# Fitting a minibinder to a DinB-like protein

How can a binder grip a surface that mixes charged side chains, exposed backbone and hydrophobic groups? This site, on a DinB-like domain-containing protein from unclassified Armatimonadota, presented all three, and polar groups give up their water at a cost. All structures and outcomes here were computed, and none was measured.

Target: MPLKELLRAQLHSVRSDLTETYPHLTDDLLPWAPAEGMRTVQGQFVELISTERSITDRLRGVASGNPDEEDAPLWAAKTVGELVKMLDETRALTLQLLDQSTEEELNAQVKVSAGFAEYLGLETVTAAALFSFIARHESYHAGQLVSYLWSRGDNPYDWD

Starting binder: MSAVERAVEEAYRELLEALREGVPEMSPELAEKIARDMAERSARYNPQEFLDRVLRVMIMYLPDEIVEALKRGYARILRAKGDEALARRIERM

This is the structural model for those sequences.
Amino acid sequence: MPLKELLRAQLHSVRSDLTETYPHLTDDLLPWAPAEGMRTVQGQFVELISTERSITDRLRGVASGNPDEEDAPLWAAKTVGELVKMLDETRALTLQLLDQSTEEELNAQVKVSAGFAEYLGLETVTAAALFSFIARHESYHAGQLVSYLWSRGDNPYDWD
Amino acid sequence: MSAVERAVEEAYRELLEALREGVPEMSPELAEKIARDMAERSARYNPQEFLDRVLRVMIMYLPDEIVEALKRGYARILRAKGDEALARRIERM
């Protein structure tokens, strides 16, 4: 299986899991977290969007800006629908970059800090690894959102 | 100036110095703004928000010294708030 096809399938599969949570997330839940010290529901979306954008910036060679200014619109959003729209726009760029990539480009090394390479557990970080990290990171947060909803009595095994 | 405000100012100065030394190609204006915003935000972080920030900085392809400065700054703020145990944990990660 070509890397592009595998990565596209991963990105689609994790988004499917995340999308299942949307009917159960109401706008009034955005400031809520199950316990003190936990990321709010809005914070989960901010983390999803900002991390994917940071990875696509790395893939594009775009210089880093001020992360607080970049995230301000995400924190200003009032509805889940607004956050989902921004998340979908972010994914559209990710998929465009993936679709434009050759197998050689996907296997090519991307320059990253030693700290980030260590975080990923890799000596050599490729473009494919960065796309794969987007999927892995989204799966992690989708699982947290399901657990948040379950903790309120909204059992995912009862969802259609 | 409160202990927390003093800790934030010290975190800002240390982070700015790290950016100016480790990322000399970054404009002085951007470095100043990033350092100020990050230090001030650290006073408001819960631990998950801090770890999210660390991940963001690693992705931004900033030198590891910047991550270390963030950890020291947050630990300083936590100590000013009286949370020595968490401050020590942050310094060890």

Each mutant was built from, and compared with, the incumbent, the best design so far. Edited residues belong to the binder, and their partners to the target.

## 1. I34V/M38L

In helix 2, Ile34 rested against target Asn66, and Met38 against Pro67. The mutant ranked far lower. No dependable complex emerged, so the cause was unclear.

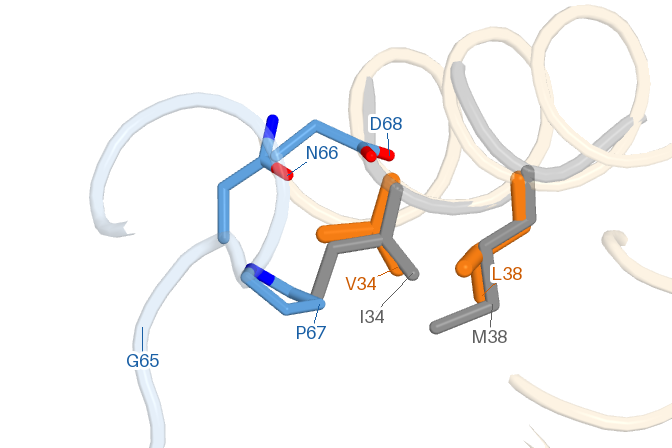
I34V/M38L on the earlier pose near target Asn66 and Pro67, with old side chains gray, new ones orange and target residues blue. These views use one predicted model apiece and draw its polar contacts as dashes; some don't hold up in repeat predictions, and the text doesn't count them.

## 2. L30E/L62G

Leu30, in helix 2, grazed target Ser64 and Asn66, while loop residue Leu62 grazed Ser113. This pair ranked higher and became the incumbent. Both new residues made only faint contact, and binder Asp64 switched its hydrogen bond from the backbone of target Gly115 to that of Ala114. Glycine may have relaxed the loop, but neither edit was tested alone.

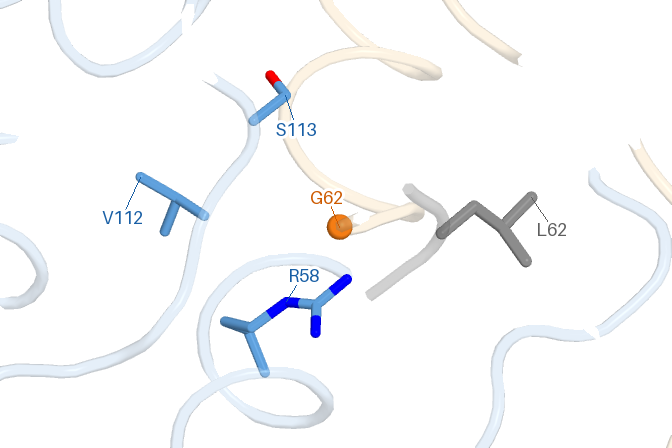
L62G near target Arg58, Val112 and Ser113, with the old binder on the new pose.

## 3. M58I/I59Y/G62L

In helix 3, Met58 lay against target Gly115 and Phe116, and Ile59 against Ser54, Ile55 and Phe116. Gly62 brushed the surface. Predicted affinity was much lower, and the binder's placement was uncertain. Tyrosine may have crowded the space that isoleucine filled, although any of the edits could have contributed.

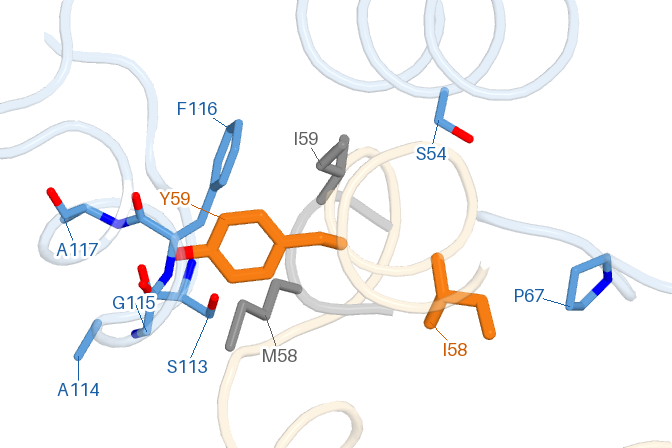
I59Y and M58I on the earlier pose, near target Ser54 and Phe116.

## 4. D52Q

Asp52, in helix 3, formed a salt bridge with target Arg39 while lying beside the like-charged Glu47. The mutant ranked worse. Glutamine touched both residues but lacked the salt bridge, which was apparently worth more than relief from repulsion.

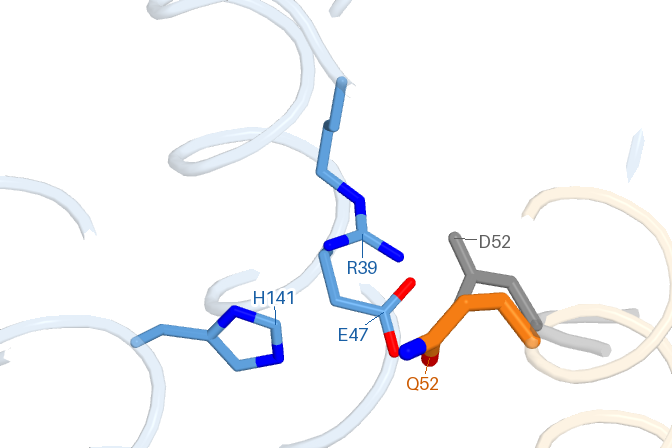
D52Q near target Arg39 and Glu47.

## 5. K33T/D37L/N46T

Lys33 paired with target Glu69, Asp37 hydrogen-bonded to Asn66, and loop residue Asn46 touched Gly37. Together the edits were predicted to be severely damaging. No reliable arrangement was found, perhaps because helix 2 had given up its salt bridge to Glu69 and its bond to Asn66 together.

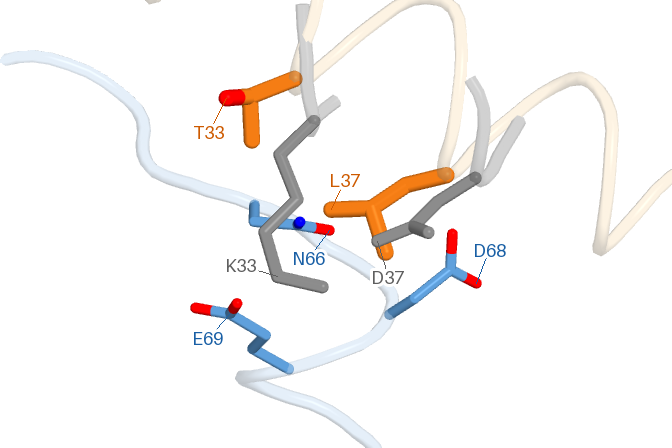
D37L and K33T on the earlier pose, near target Asn66, Asp68 and Glu69.

## 6. D37Y

Besides bonding to target Asn66, Asp37 sat close to the acidic Asp68 and Glu69. Its replacement ranked far worse. Tyrosine still touched Asp68, but the Asn66 bond vanished, as did the salt bridge from binder Arg41 to Asp68. Those losses probably outweighed the removal of charge repulsion.

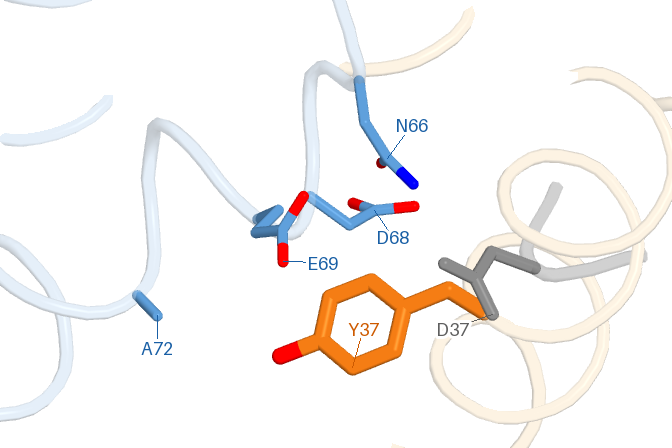
D37Y near target Asn66, Asp68 and Glu69.

## 7. K33Q/R56E

Lys33 bridged to target Glu69. Arg56, in helix 3, bridged to Glu70 and Asp71 and hydrogen-bonded to Ser54. Predicted affinity fell sharply, with no trustworthy model of the complex. Removing positive charges and adding a negative one probably suited this acidic stretch poorly.

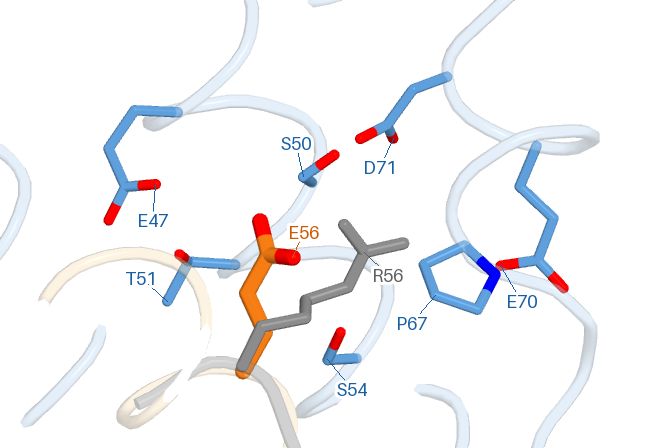
R56E near target Ser54, Glu70 and Asp71.

## 8. I34N/D52R/M58D

Ile34 contacted target Asn66, Asp52 paired with Arg39, and Met58 leaned on Phe116. This mutant ranked much lower, and its docking was unresolved. Arginine facing Arg39 and a carboxylate beside an aromatic ring were both plausible liabilities.

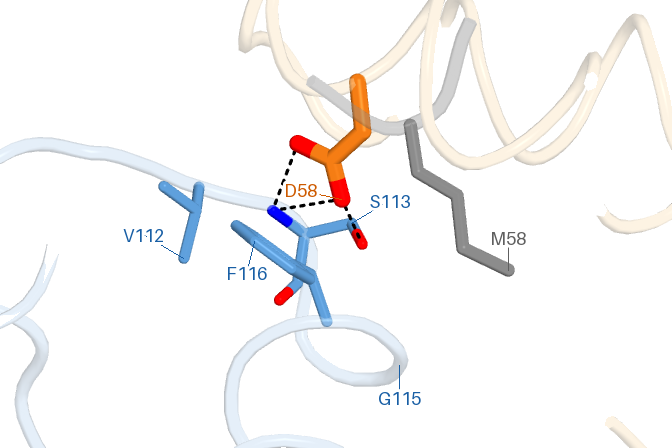
M58D near target Ser113, Gly115 and Phe116.

## 9. R56I/D64H

Arg56 engaged target Ser54, Glu70 and Asp71, while Asp64, in helix 4, bonded to the backbone of Ala114. The pair was predicted to be very damaging. Ile56 merely touched Ser50 and Thr51, and His64 made no lasting contact. Polar anchors had gone from both positions, so either could have been responsible.

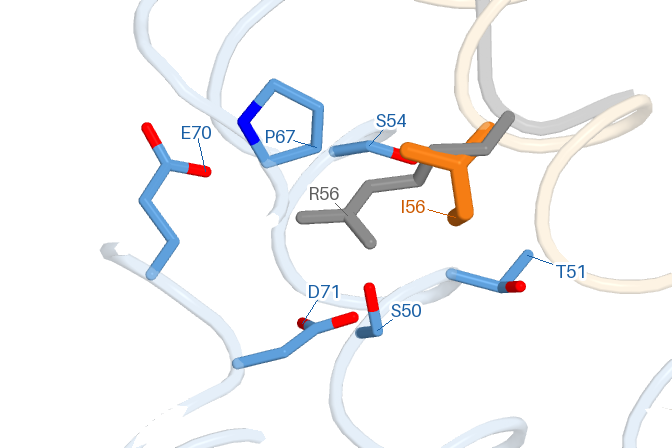
R56I near target Ser50, Thr51, Glu70 and Asp71.

## 10. R53E

Arg53, in helix 3, lay on target Pro67 and formed salt bridges with Asp68 and Asp71. Reversing its charge gave a far lower predicted affinity. Glutamate lost the bridges and only skimmed Pro67, suggesting that the acidic patch needed a positive partner here.

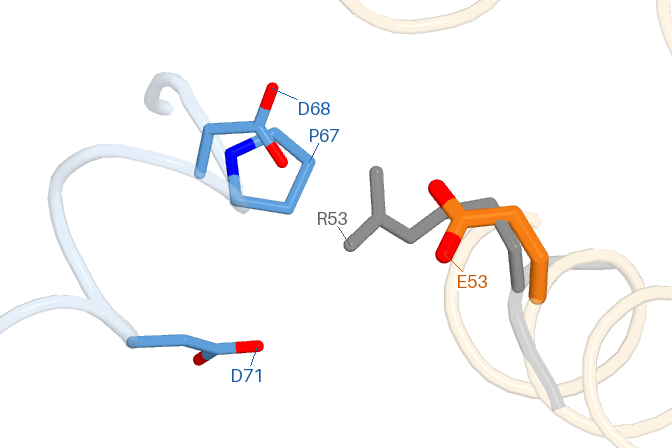
R53E near target Pro67, Asp68 and Asp71.

## 11. M60K

Met60, in helix 3, nestled against target Ser64 and Pro67, and its backbone bonded to Arg58 and Ser64. The edit was predicted to be advantageous and was carried forward. Lysine kept those contacts and added a salt bridge to Glu70. Its hydrocarbon stem probably stood in for methionine while its charged tip reached the acid.

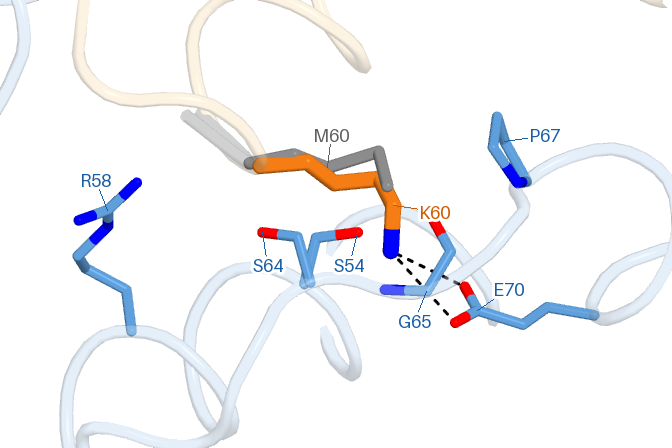
M60K near target Ser64, Pro67 and Glu70.

## 12. L55E/I59V

Leu55, in helix 3, contacted target Tyr119 and Phe133, and Ile59 contacted Ser54, Ile55 and Phe116. The mutant ranked far below the incumbent. Valine retained those side-chain contacts, whereas Glu55 left the aromatic rings and lay near Glu47. That like-charge encounter was the likelier, though unproven, cause.

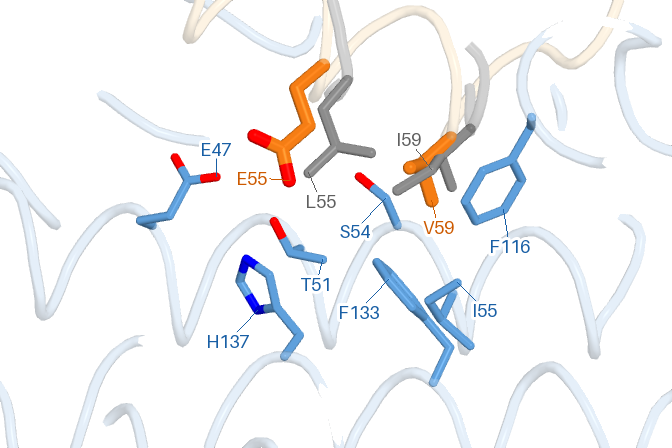
I59V and L55E near target Glu47, Ile55, Phe116 and Phe133.

## 13. K33R/R53L/R56Y

Lys33, Arg53 and Arg56 paired with target Glu69, Asp68 and Asp71, respectively. The combination ranked much worse and yielded no credible complex. Position 33 stayed positive, so suspicion fell mainly on the charges lost from helix 3.

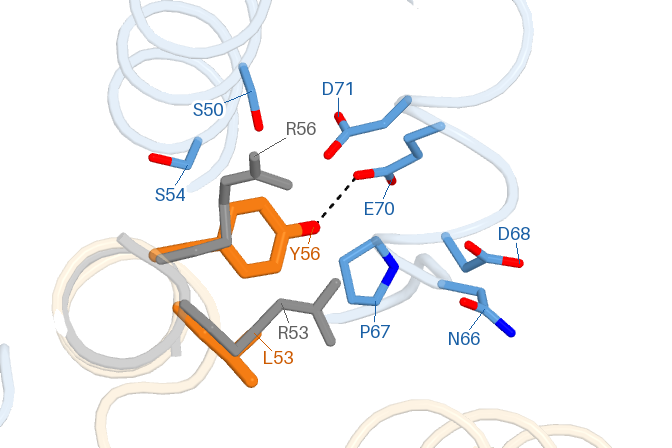
R56Y and R53L near target Asp68, Glu70 and Asp71.

## 14. R53Y/Y61M

Arg53 bridged to target Asp68. Tyr61, in helix 3, touched Ser64 and bonded to the backbone of Gly65. Predicted affinity was far lower. Both replacements only brushed the target, and the lost salt bridge and hydrogen bond were each a plausible cost.

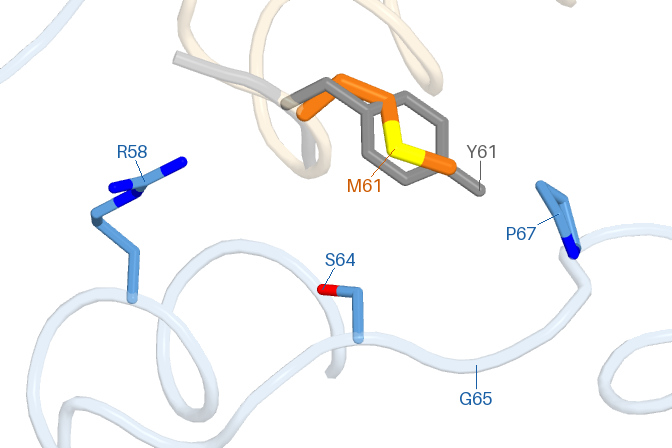
Y61M near target Ser64, Gly65 and Pro67.

## 15. I34V/P63D/I77L

Ile34 touched target Asn66, while Pro63 in a loop and Ile77 in helix 4 had no persistent partners. The mutant ranked better and replaced the incumbent. Val34 kept its contact, Asp63 grazed Ser113, and Leu77 stayed clear. Elsewhere, binder Val23 and Met26 met target Ala63 and Ser64, and Glu30 bonded to the Gly65 backbone.

A small repositioning may explain the gain, but no single edit could be credited. Valine's acceptance here hinted that M38L had hurt the first mutant, although the backgrounds differed.

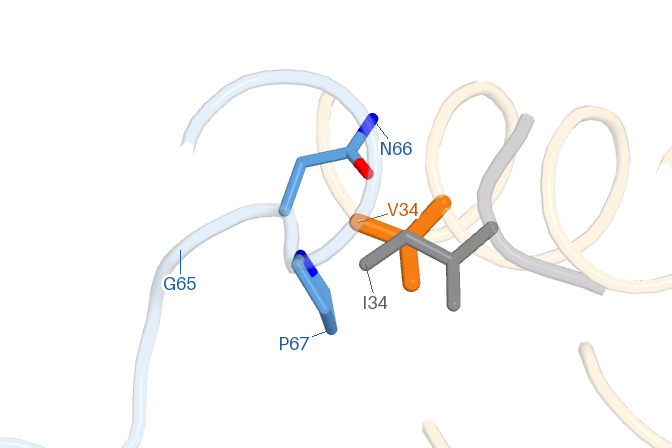
I34V near target Gly65, Asn66 and Pro67.

## 16. E30A

Glu30 now hydrogen-bonded to the backbone of target Gly65. Shortening it to alanine was predicted to be highly damaging. The complex could not be modelled reliably, suggesting that this bond, which a methyl group cannot make, helped seat the binder.

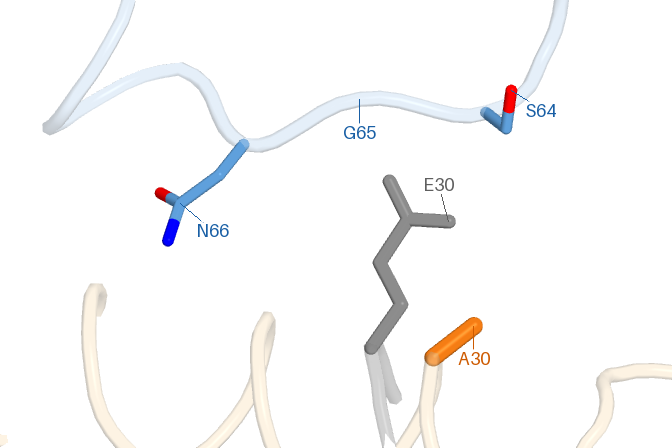
E30A on the earlier pose, near target Ser64, Gly65 and Asn66.

## What this target wants

The best design was mutant 15, which carried L30E, I34V, M60K, L62G, P63D and I77L. It ranked far above the starting binder, with a well-defined predicted interface.

Final binder: MSAVERAVEEAYRELLEALREGVPEMSPEEAEKVARDMAERSARYNPQEFLDRVLRVMIKYGDDEIVEALKRGYARLLRAKGDEALARRIERM

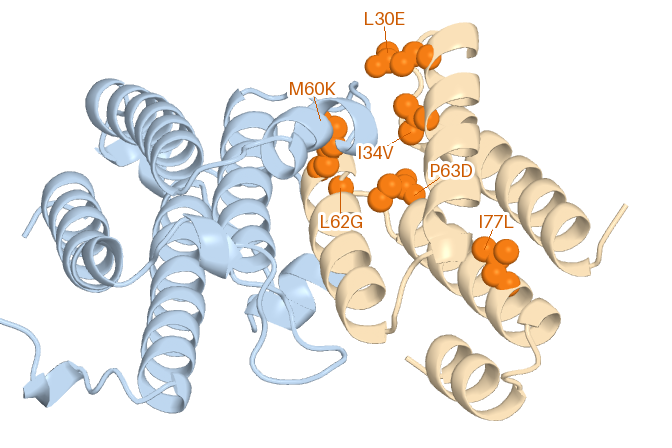
The final complex, with the target pale blue, the binder pale orange and side chains that differ from the start as orange spheres.

The predictions favored positive side chains facing the target's acidic run from Asp68 to Asp71. Binder Arg53 and Lys60 had support from single edits, while the case for Lys33, Arg41 and Arg56 rested on contacts or combined edits. Acids were favored where they had specific partners: binder Glu30 at the Gly65 backbone, Asp37 at Asn66 and Asp52 at Arg39.

Less directly, the models favored hydrophobic residues at binder positions 58 and 59 against target Phe116, with Tyr61 and Asp64 bonding to exposed target backbone. They argued against acids at 53, 55 or 56, uncharged replacements for the helix 3 arginines, and sacrificing a hydrogen bond or salt bridge merely to escape a nearby like charge.